Designing a nanobody against ADP-ribosylation/crystallin J1

A protein surface that mixes aromatic rings with acidic side chains poses a chemical problem. A binder can gain by covering the rings, but any polar group it buries along the way needs a new partner in place of water. The site considered here, on ADP-ribosylation/crystallin J1 from Eubacteriales, spreads such a mixture over helix, loops and a strand.

The target sequence, which may be one domain of the protein, is: MILYRPVGTKELELIKQSEYTKYPARLPEQPIFYPVLNEKYATEIAVWNAKYNDDHKGYVTKFEIDDEYFQHFDIHTVGASYQQEIWVLAQAMEKMHQHMIGKIQVICEIYVNNSVSIF

The starting binder, a 124-residue nanobody, is: QVKLEESGGGSVQTGGSLRLTCAASGRTSEAPVTGWFRQAPGKEREFVSGIDKFGSNKGYADSVKGRFTISRDNAKNTVDLQMNSLKPEDTAIYYCAASKSFAALYMESGYGYWGQGTQVTVSS

This is the structural model for those sequences.
């Protein structure tokens, strides 16, 4: 199952430091990791995040988990039918990483000011 | 029944302060994200600030950073917007809104529940 996560520059630096094998551990006050199921939705979120974040940059990341593990999650449709996300508890992220197939990929880089880069 | 109710609007002079409160009931009390939007006369509605239900993920429009502070009280099911150093450009109807999404804090289209709005007027 392919999942997407829009990230900022600081989170991308931590992903790079892991050699693209891990998303950062969640702080206790951030108990949910919420990747999305659709690239279009992830890209929309990244554009809006870049509009309002401090450096006006956003990135779309992509990762794969095995289908058997994915079946443990409820799919949350949060708007239109393509706007789907799952909610991974912070304590489950280590197990999620163990079920990853391959590495995290950066598939899009976004700059606000009418500039968009696609890898 | 789903309700978001704004309070705390009013008139103030430039440099003044107001505190807006959004009270959530029903399903909106469990919303992943609550946000404030505003619409000035003749302009499109714009994002002002948002906060997740944990109080940890917060966002602000550039025009309000450093002047506005969003906070929440989960015991009361309220989200407050403290507005300091108000300017005439802050004059608008302020709307509370709630989203089912954790991922889309800044996206107006992700907010499915809206209050009726409260007027804020800042005179020179």
């Amino acid at each position: 199952m392919i999942l997407y996560r829009p990230v900022g520059t600081k989170e991308l630096e931590l992903i790079k430091q892991s050699e693209y094998t891990k998303y950062p551990a969640r702080l206790p006050e951030q108990p949910i990791f919420y990747p999305v199921l659709n690239e279009k939705y992830a890209t929309e979120i990244a554009v809006w995040n870049a509009k309002y974040n401090d450096d006006h940059k956003g990135y779309v990341t992509k990762f794969e988990i095995d289908d058997e593990y994915f079946q443990h999650f409820d799919i949350h449709t949060v708007g239109a039918s393509y706007q789907q996300e799952i909610w991974v508890l912070a304590q489950a992220m280590e197990k999620m990483h163990q079920h990853m197939i391959g590495k995290i990929q950066v598939i899009c880089e976004i700059y606000v000011n009418n500039s968009v880069s696609i890898f | 029944q789903v309700k978001l109710e704004e309070s705390g609007g009013g008139s103030v002079q430039t440099g003044g302060s107001l505190r807006l409160t959004c009270a959530a009931s029903g399903r909106t009390s469990e919303a992943p994200v609550t946000g404030w939007f505003r619409q000035a006369p003749g302009k499109e509605r714009e994002f002002v600030s948002g906060i997740d239900k944990f109080g940890s993920n917060k966002g602000y429009a550039d025009s309000v950073k450093g002047r506005f502070t969003i906070s929440r009280d989960n015991a009361k099911n309220t989200v407050d917007l403290q507005m300091n150093s108000l300017k005439p450009e802050d004059t608008a109807i302020y709307y509370c809104a709630a989203s089912k999404s954790f991922a889309a804090l800044y996206m107006e289209s992700g907010y499915g529940y809206w209050g009726q709005g409260t007027q804020v007027t800042v005179s020179s």

Nothing here is measured: structures and outcomes alike are computed predictions. Numbering runs sequentially along each chain and follows no antibody scheme.

Of the nanobody's three binding loops, CDR3 makes most of the starting contacts. Its K100, S101, F102 and A103 meet the target around Y34, Y41, V78, E85 and W87, while its Y106 and M107 lie against the helical stretch from E44 to Y52. In CDR1, P32 touches target W87. In CDR2, F54 covers target P31 and I32, and S56 meets target E29. The framework takes part too: F47 and A61 rest on target Y52, D62 hydrogen-bonds to target H56, and K65 forms a salt bridge with target D54. Each trial edits the best design so far, called the current lead.

Trial 1 makes the edits S56->D/F102->L, and their predicted effect on binding is strongly negative. In the lead, S56 hydrogen-bonds to the backbone of target E29, and F102 sits against target I32, Y34 and W87. The variant cannot be placed reliably on the target, so its contacts are unknown. An aspartate beside a glutamate could be repelled, and leucine offers less surface than phenylalanine, but this trial cannot divide the blame.

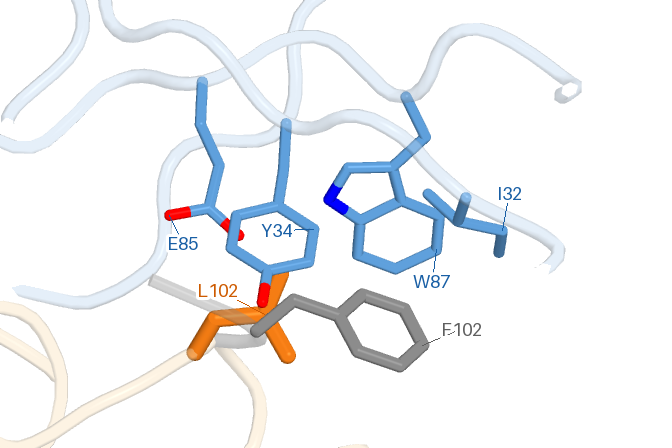
F102->L, with the variant laid onto the earlier design's pose, shows the old side chain in gray, the new one in orange and target I32, Y34, E85 and W87 in blue. In every panel, a dashed line is a polar contact in that particular model; the text goes by what most predictions agree on, which may be fewer bonds.

In trial 2, the F54->W/S101->N variant is predicted to bind far less tightly than the current lead. Again no trustworthy arrangement emerges. Both edits enlarge residues already in contact: F54 lies on target P31 and I32, and S101 hydrogen-bonds to target Y41 and E85. Crowding at either spot is a plausible cause.

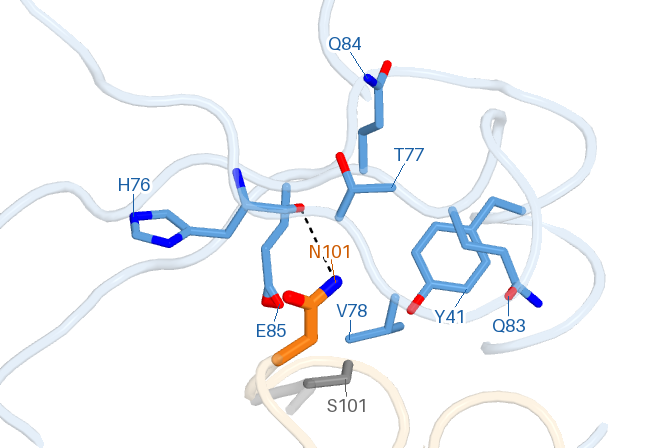
S101->N is shown among target residues including Y41, V78 and E85.

In trial 3, the modelled A104->G variant binds less favorably than the current lead. The alanine only grazes target Y41 and I45, and glycine keeps no stable contact. That light touch may matter, or glycine's flexibility may make CDR3 costlier to hold in its binding shape.

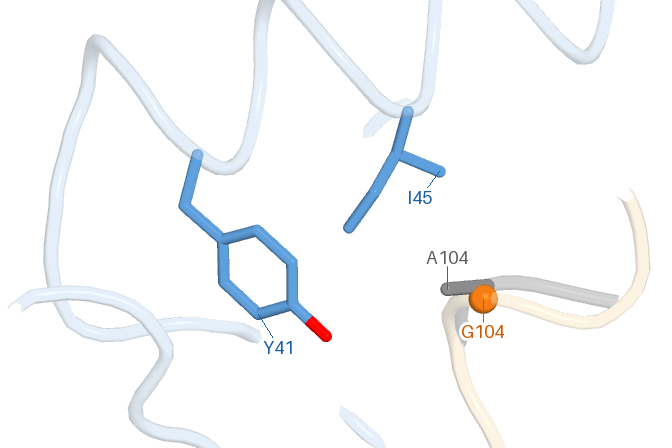
A104->G is shown beside target Y41 and I45.

With S101->G/A103->T in trial 4, modelling suggests that the binder loses a great deal of affinity. Glycine gives up the serine's hydrogen bonds to target Y41 and E85. The new threonine bonds to those same residues, keeps alanine's contact with target Y34 and reaches I45. Supplying the same partners from another position apparently does not make an equivalent interface, though either edit could be responsible.

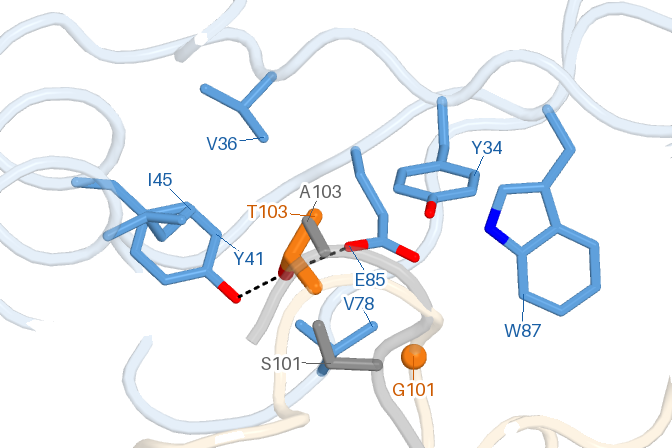
S101->G/A103->T is shown with target Y34, V36, Y41, I45, V78, E85 and W87.

Trial 5 brings A31->I/V33->L, which wins against the current lead on predicted affinity. Neither CDR1 position holds a lasting contact with the target, before or after. Elsewhere, the backbone of binder A103 gains a hydrogen bond to target E85. The larger hydrophobic side chains may help settle the binder's own loops, although their separate contributions are unknown. Both edits are carried forward.

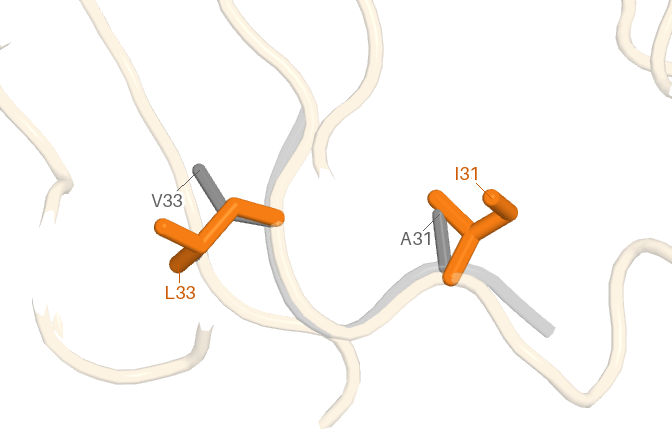
A31->I/V33->L is shown with no target residue near enough to draw.

Trial 6 puts A103->T alone on the binder: predicted binding is sharply down from the current lead. Alanine rests against target Y34 and bonds to E85 through its backbone. Threonine still touches Y34, adds target V36 and also has a hydrogen bond to E85, so the contacts show no obvious defect. Its branched side chain may be too bulky for the space. This edit could therefore account for much of the loss in trial 4.

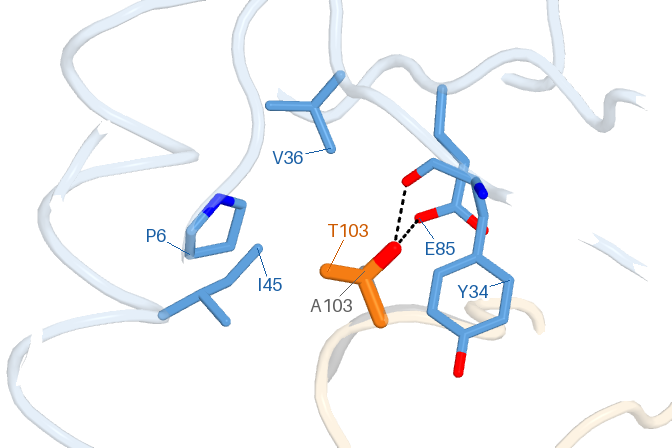
A103->T is shown with target P6, Y34, V36, I45 and E85.

In trial 7, the computed effect of F102->Y on binding is neutral. Tyrosine keeps the contacts with target I32, Y34 and W87 and the backbone hydrogen bond to E85. The ring seems to do the work, and the added hydroxyl finds no partner on the target. The lead keeps phenylalanine.

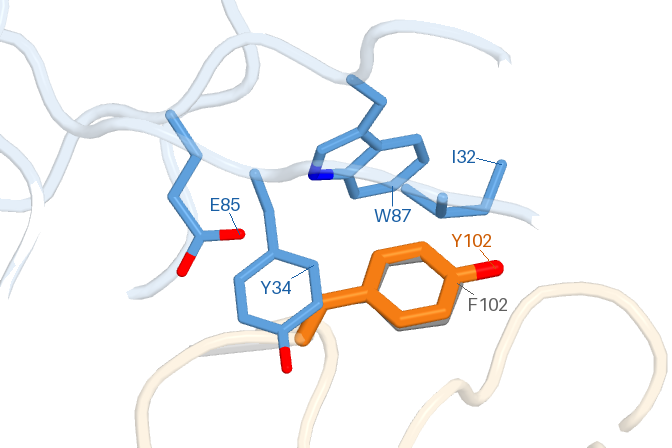
F102->Y is shown against target I32, Y34, E85 and W87.

In trial 8, the complex with the F102->L variant is predicted to be less tight than that with the current lead. Leucine touches the same target residues and keeps its own backbone bond to E85. However, binder A103 loses its bond to E85, while binder N57 gains one to target Y34. Since tyrosine is tolerated and leucine costs something, a flat ring probably fits best against the target's aromatic Y34 and W87.

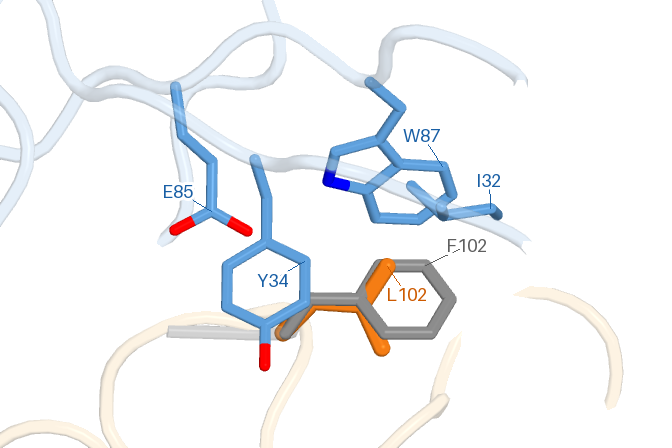
F102->L is shown against target I32, Y34, E85 and W87.

In the modelled complex of trial 9, the N57->I variant binds less favorably than the current lead. This CDR2 asparagine brushes target Y34, and isoleucine makes only glancing contact with target R26, Q30 and Y34. A hydrophobic group may be poorly repaid in such polar surroundings. Binder D62 also comes close to target D54, bringing negative charges together.

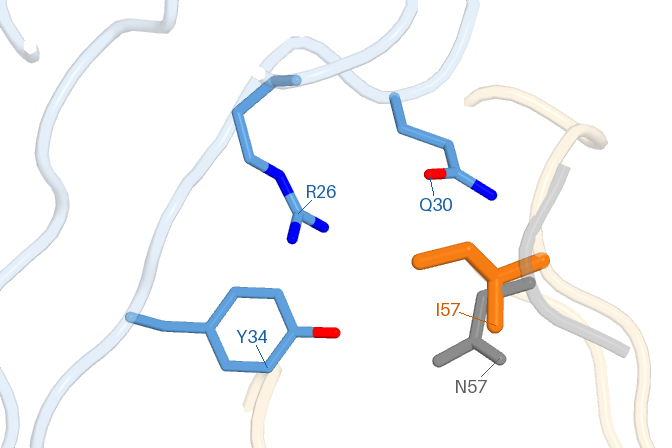
N57->I is shown near target R26, Q30 and Y34.

Upon Y106->K in trial 10, modelling suggests that the binder loses affinity. Tyrosine lies across W48, N49 and Y52 on the target's helix. Lysine keeps only Y52 of these and adds a hydrogen bond to target N53. Binder F47 gains a backbone bond to target Y52, while binder D62 again nears target D54. The new polar bonds seem a poor exchange for a broad ring covering the helix.

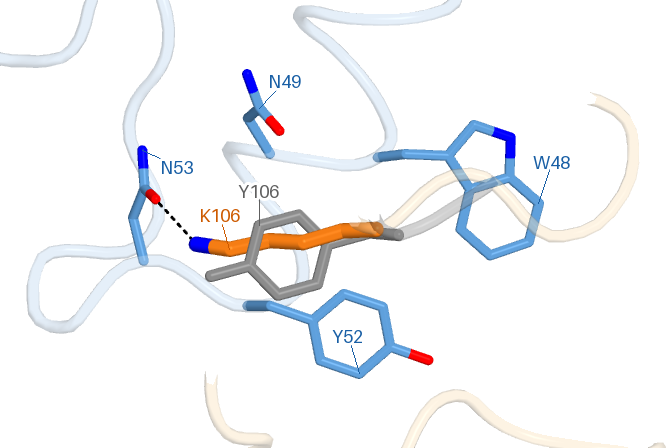
Y106->K is shown with target W48, N49, Y52 and N53.

In trial 11, the P32->K variant beats the current lead on predicted affinity. Both proline and lysine lean on target W87, so the contacts do not explain the gain. Lysine can lay its carbon chain or positive charge against a tryptophan ring, and replacing proline frees the CDR1 backbone, but these are only possibilities. K32 joins I31 and L33 in the lead.

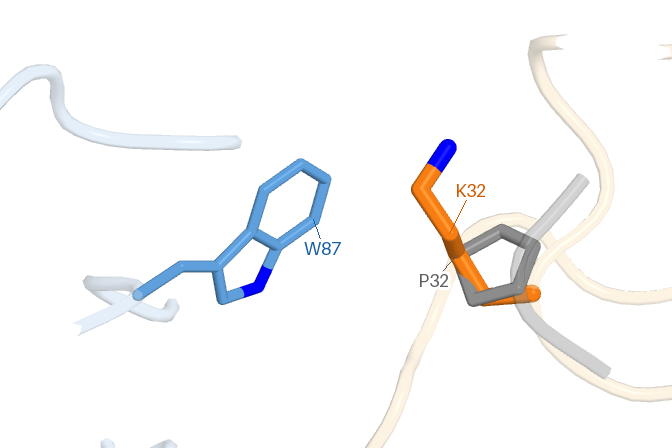
P32->K is shown beside target W87.

Trial 12 places K100->S on the binder: expected binding is down from the current lead. Lysine rests against target V78, whereas serine only skims V78 and W87. The likely loss is lysine's long hydrocarbon stem, which suits a valine neighbor.

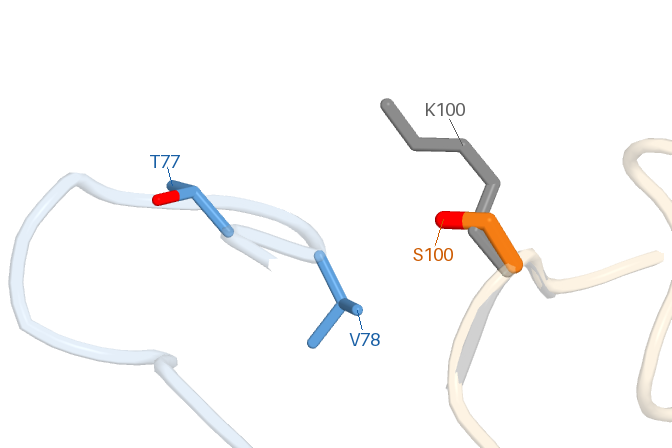
K100->S is shown near target T77 and V78.

In trial 13, the predicted effect of K100->E/F102->L is strongly negative. Glutamate scarcely reaches target V78 and W87. Leucine keeps the contacts of F102, but binder A103 again loses its backbone bond to target E85. The drop is larger than for F102->L alone on the earlier lead, which suggests that glutamate adds a cost, perhaps through its shorter reach or its negative charge in the region of E85.

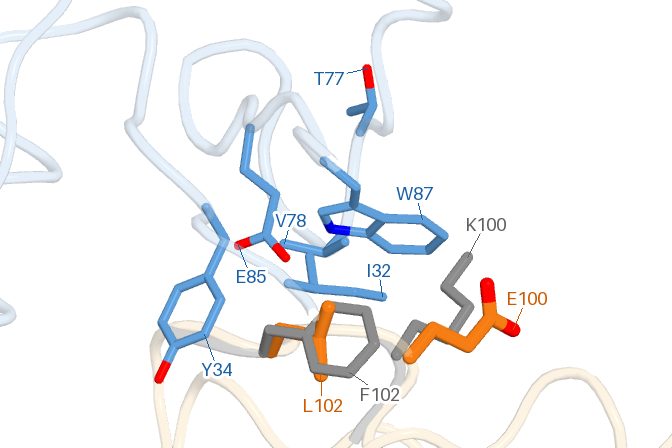
K100->E/F102->L is shown with target I32, Y34, T77, V78, E85 and W87.

In trial 14, the K100->R variant is predicted to bind about as tightly as the current lead. Arginine preserves the contact with target V78 and adds a hydrogen bond to the backbone of T77, with no evident benefit. A long, positively charged side chain appears to suit this position, though these variants do not separate length from charge. Lysine stays.

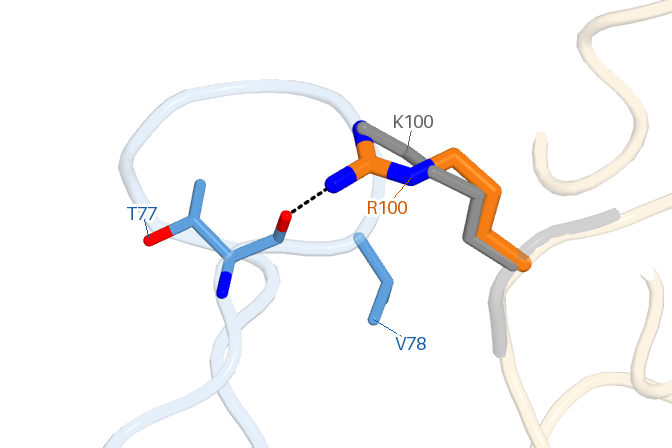
K100->R is shown near target T77 and V78.

In trial 15, the modelled A104->M variant binds about as favorably as the current lead. Where alanine grazes target Y41, methionine settles against Y41, V78 and Q83, and binder A103 gains contact with target I45. Meanwhile, binder A61, D62 and K100 lose their respective contacts with target Y52, H56 and V78. The gains and losses may cancel, and the edit is not kept.

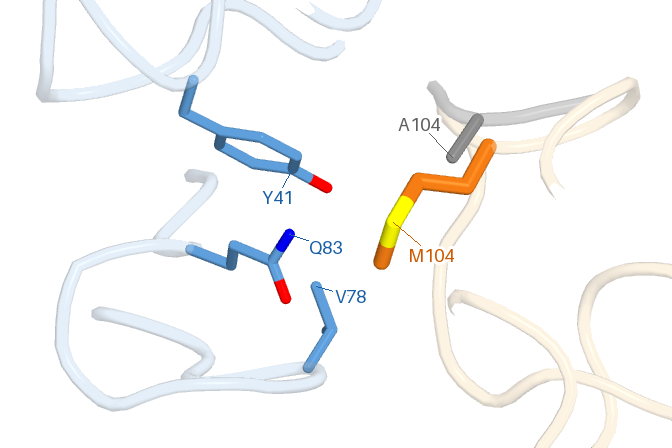
A104->M is shown with target Y41, V78 and Q83.

With G110->L in trial 16, modelling suggests that the binder gains affinity. This CDR3 glycine has no stable target contact, whereas leucine covers target Y41, V78 and Q83. Binder D62, K100 and M107 lose their respective contacts with target H56, V78 and Y41, but the new hydrophobic burial apparently outweighs that. Methionine at 104 reaches the same patch without a gain, so the direction of approach or the side chain's shape may matter. L110 is carried forward.

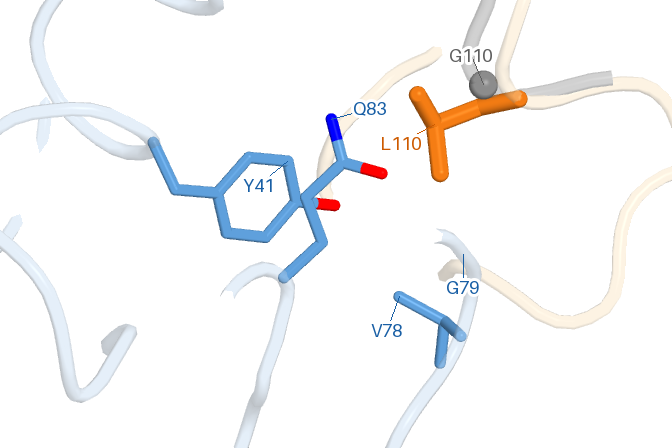
G110->L is shown with target Y41, V78, G79 and Q83.

Trial 17 puts S101->Y on the binder: predicted binding falls far below that of the current lead. Serine's hydrogen bonds to target Y41 and E85 disappear. Tyrosine instead lies along target H76, T77 and V78 and bonds to the T77 backbone, while binder D62 regains its bond to target H56. Both side chains carry a hydroxyl, but tyrosine probably holds it much too far out to serve the original partners.

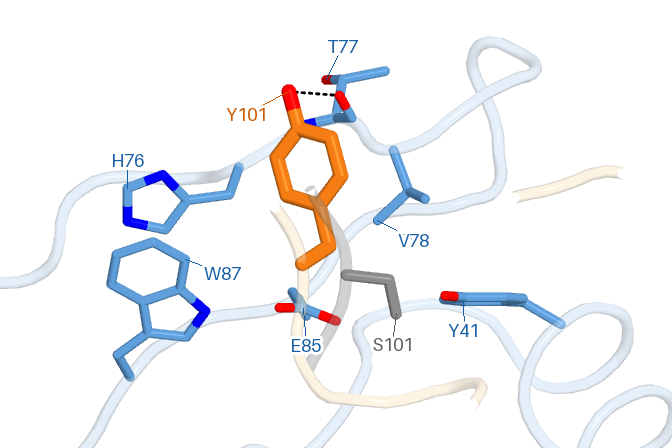
S101->Y is shown with target Y41, H76, T77, V78, E85 and W87.

The best design overall is the lead from trial 16. It carries A31->I/P32->K/V33->L/G110->L and is predicted to bind far better than the starting nanobody.

Its sequence is: QVKLEESGGGSVQTGGSLRLTCAASGRTSEIKLTGWFRQAPGKEREFVSGIDKFGSNKGYADSVKGRFTISRDNAKNTVDLQMNSLKPEDTAIYYCAASKSFAALYMESLYGYWGQGTQVTVSS

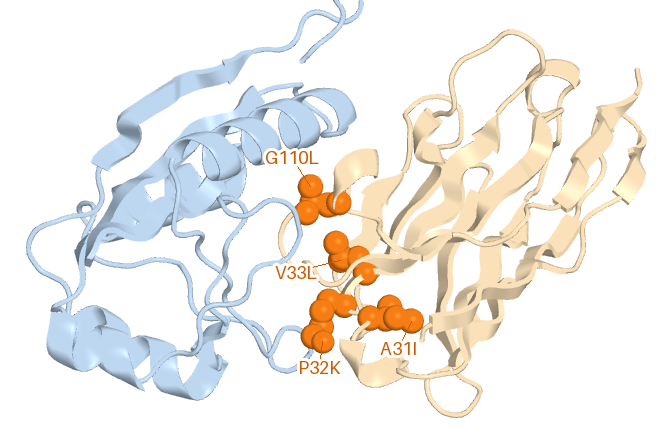
The whole final complex is shown with the target in pale blue, the binder in pale orange and the side chains that differ from the start as orange spheres.

For this target, the predictions favor a CDR3 that combines small residues with aromatic rings. Serine at 101 bonds to target Y41 and E85, phenylalanine or tyrosine at 102 covers target I32, Y34 and W87, and alanine at 103 fits beside Y34, with the backbones of 102 and 103 also engaging E85. Tyrosine at 106 covers the target's helix, and leucine at 110 fills the patch formed by target Y41, V78 and Q83. Lysine or arginine is preferred at 100, at least before L110 is added. Outside CDR3, the models favor lysine at 32 against target W87, the I31 and L33 pair beside it, and asparagine at 57, which bonds to target Y34 in the final complex. Binder F54, S56 and M107 and framework F47, A61 and K65 complete the interface, though none is tested alone.

The predictions argue against bulk at 101 or 103, losing the rings at 102 or 106, glycine at 104, a short or acidic residue at 100, and isoleucine at 57. They favor adding hydrophobic contact around the central CDR3 residues while leaving the hydrogen bonds to target Y41 and E85 intact.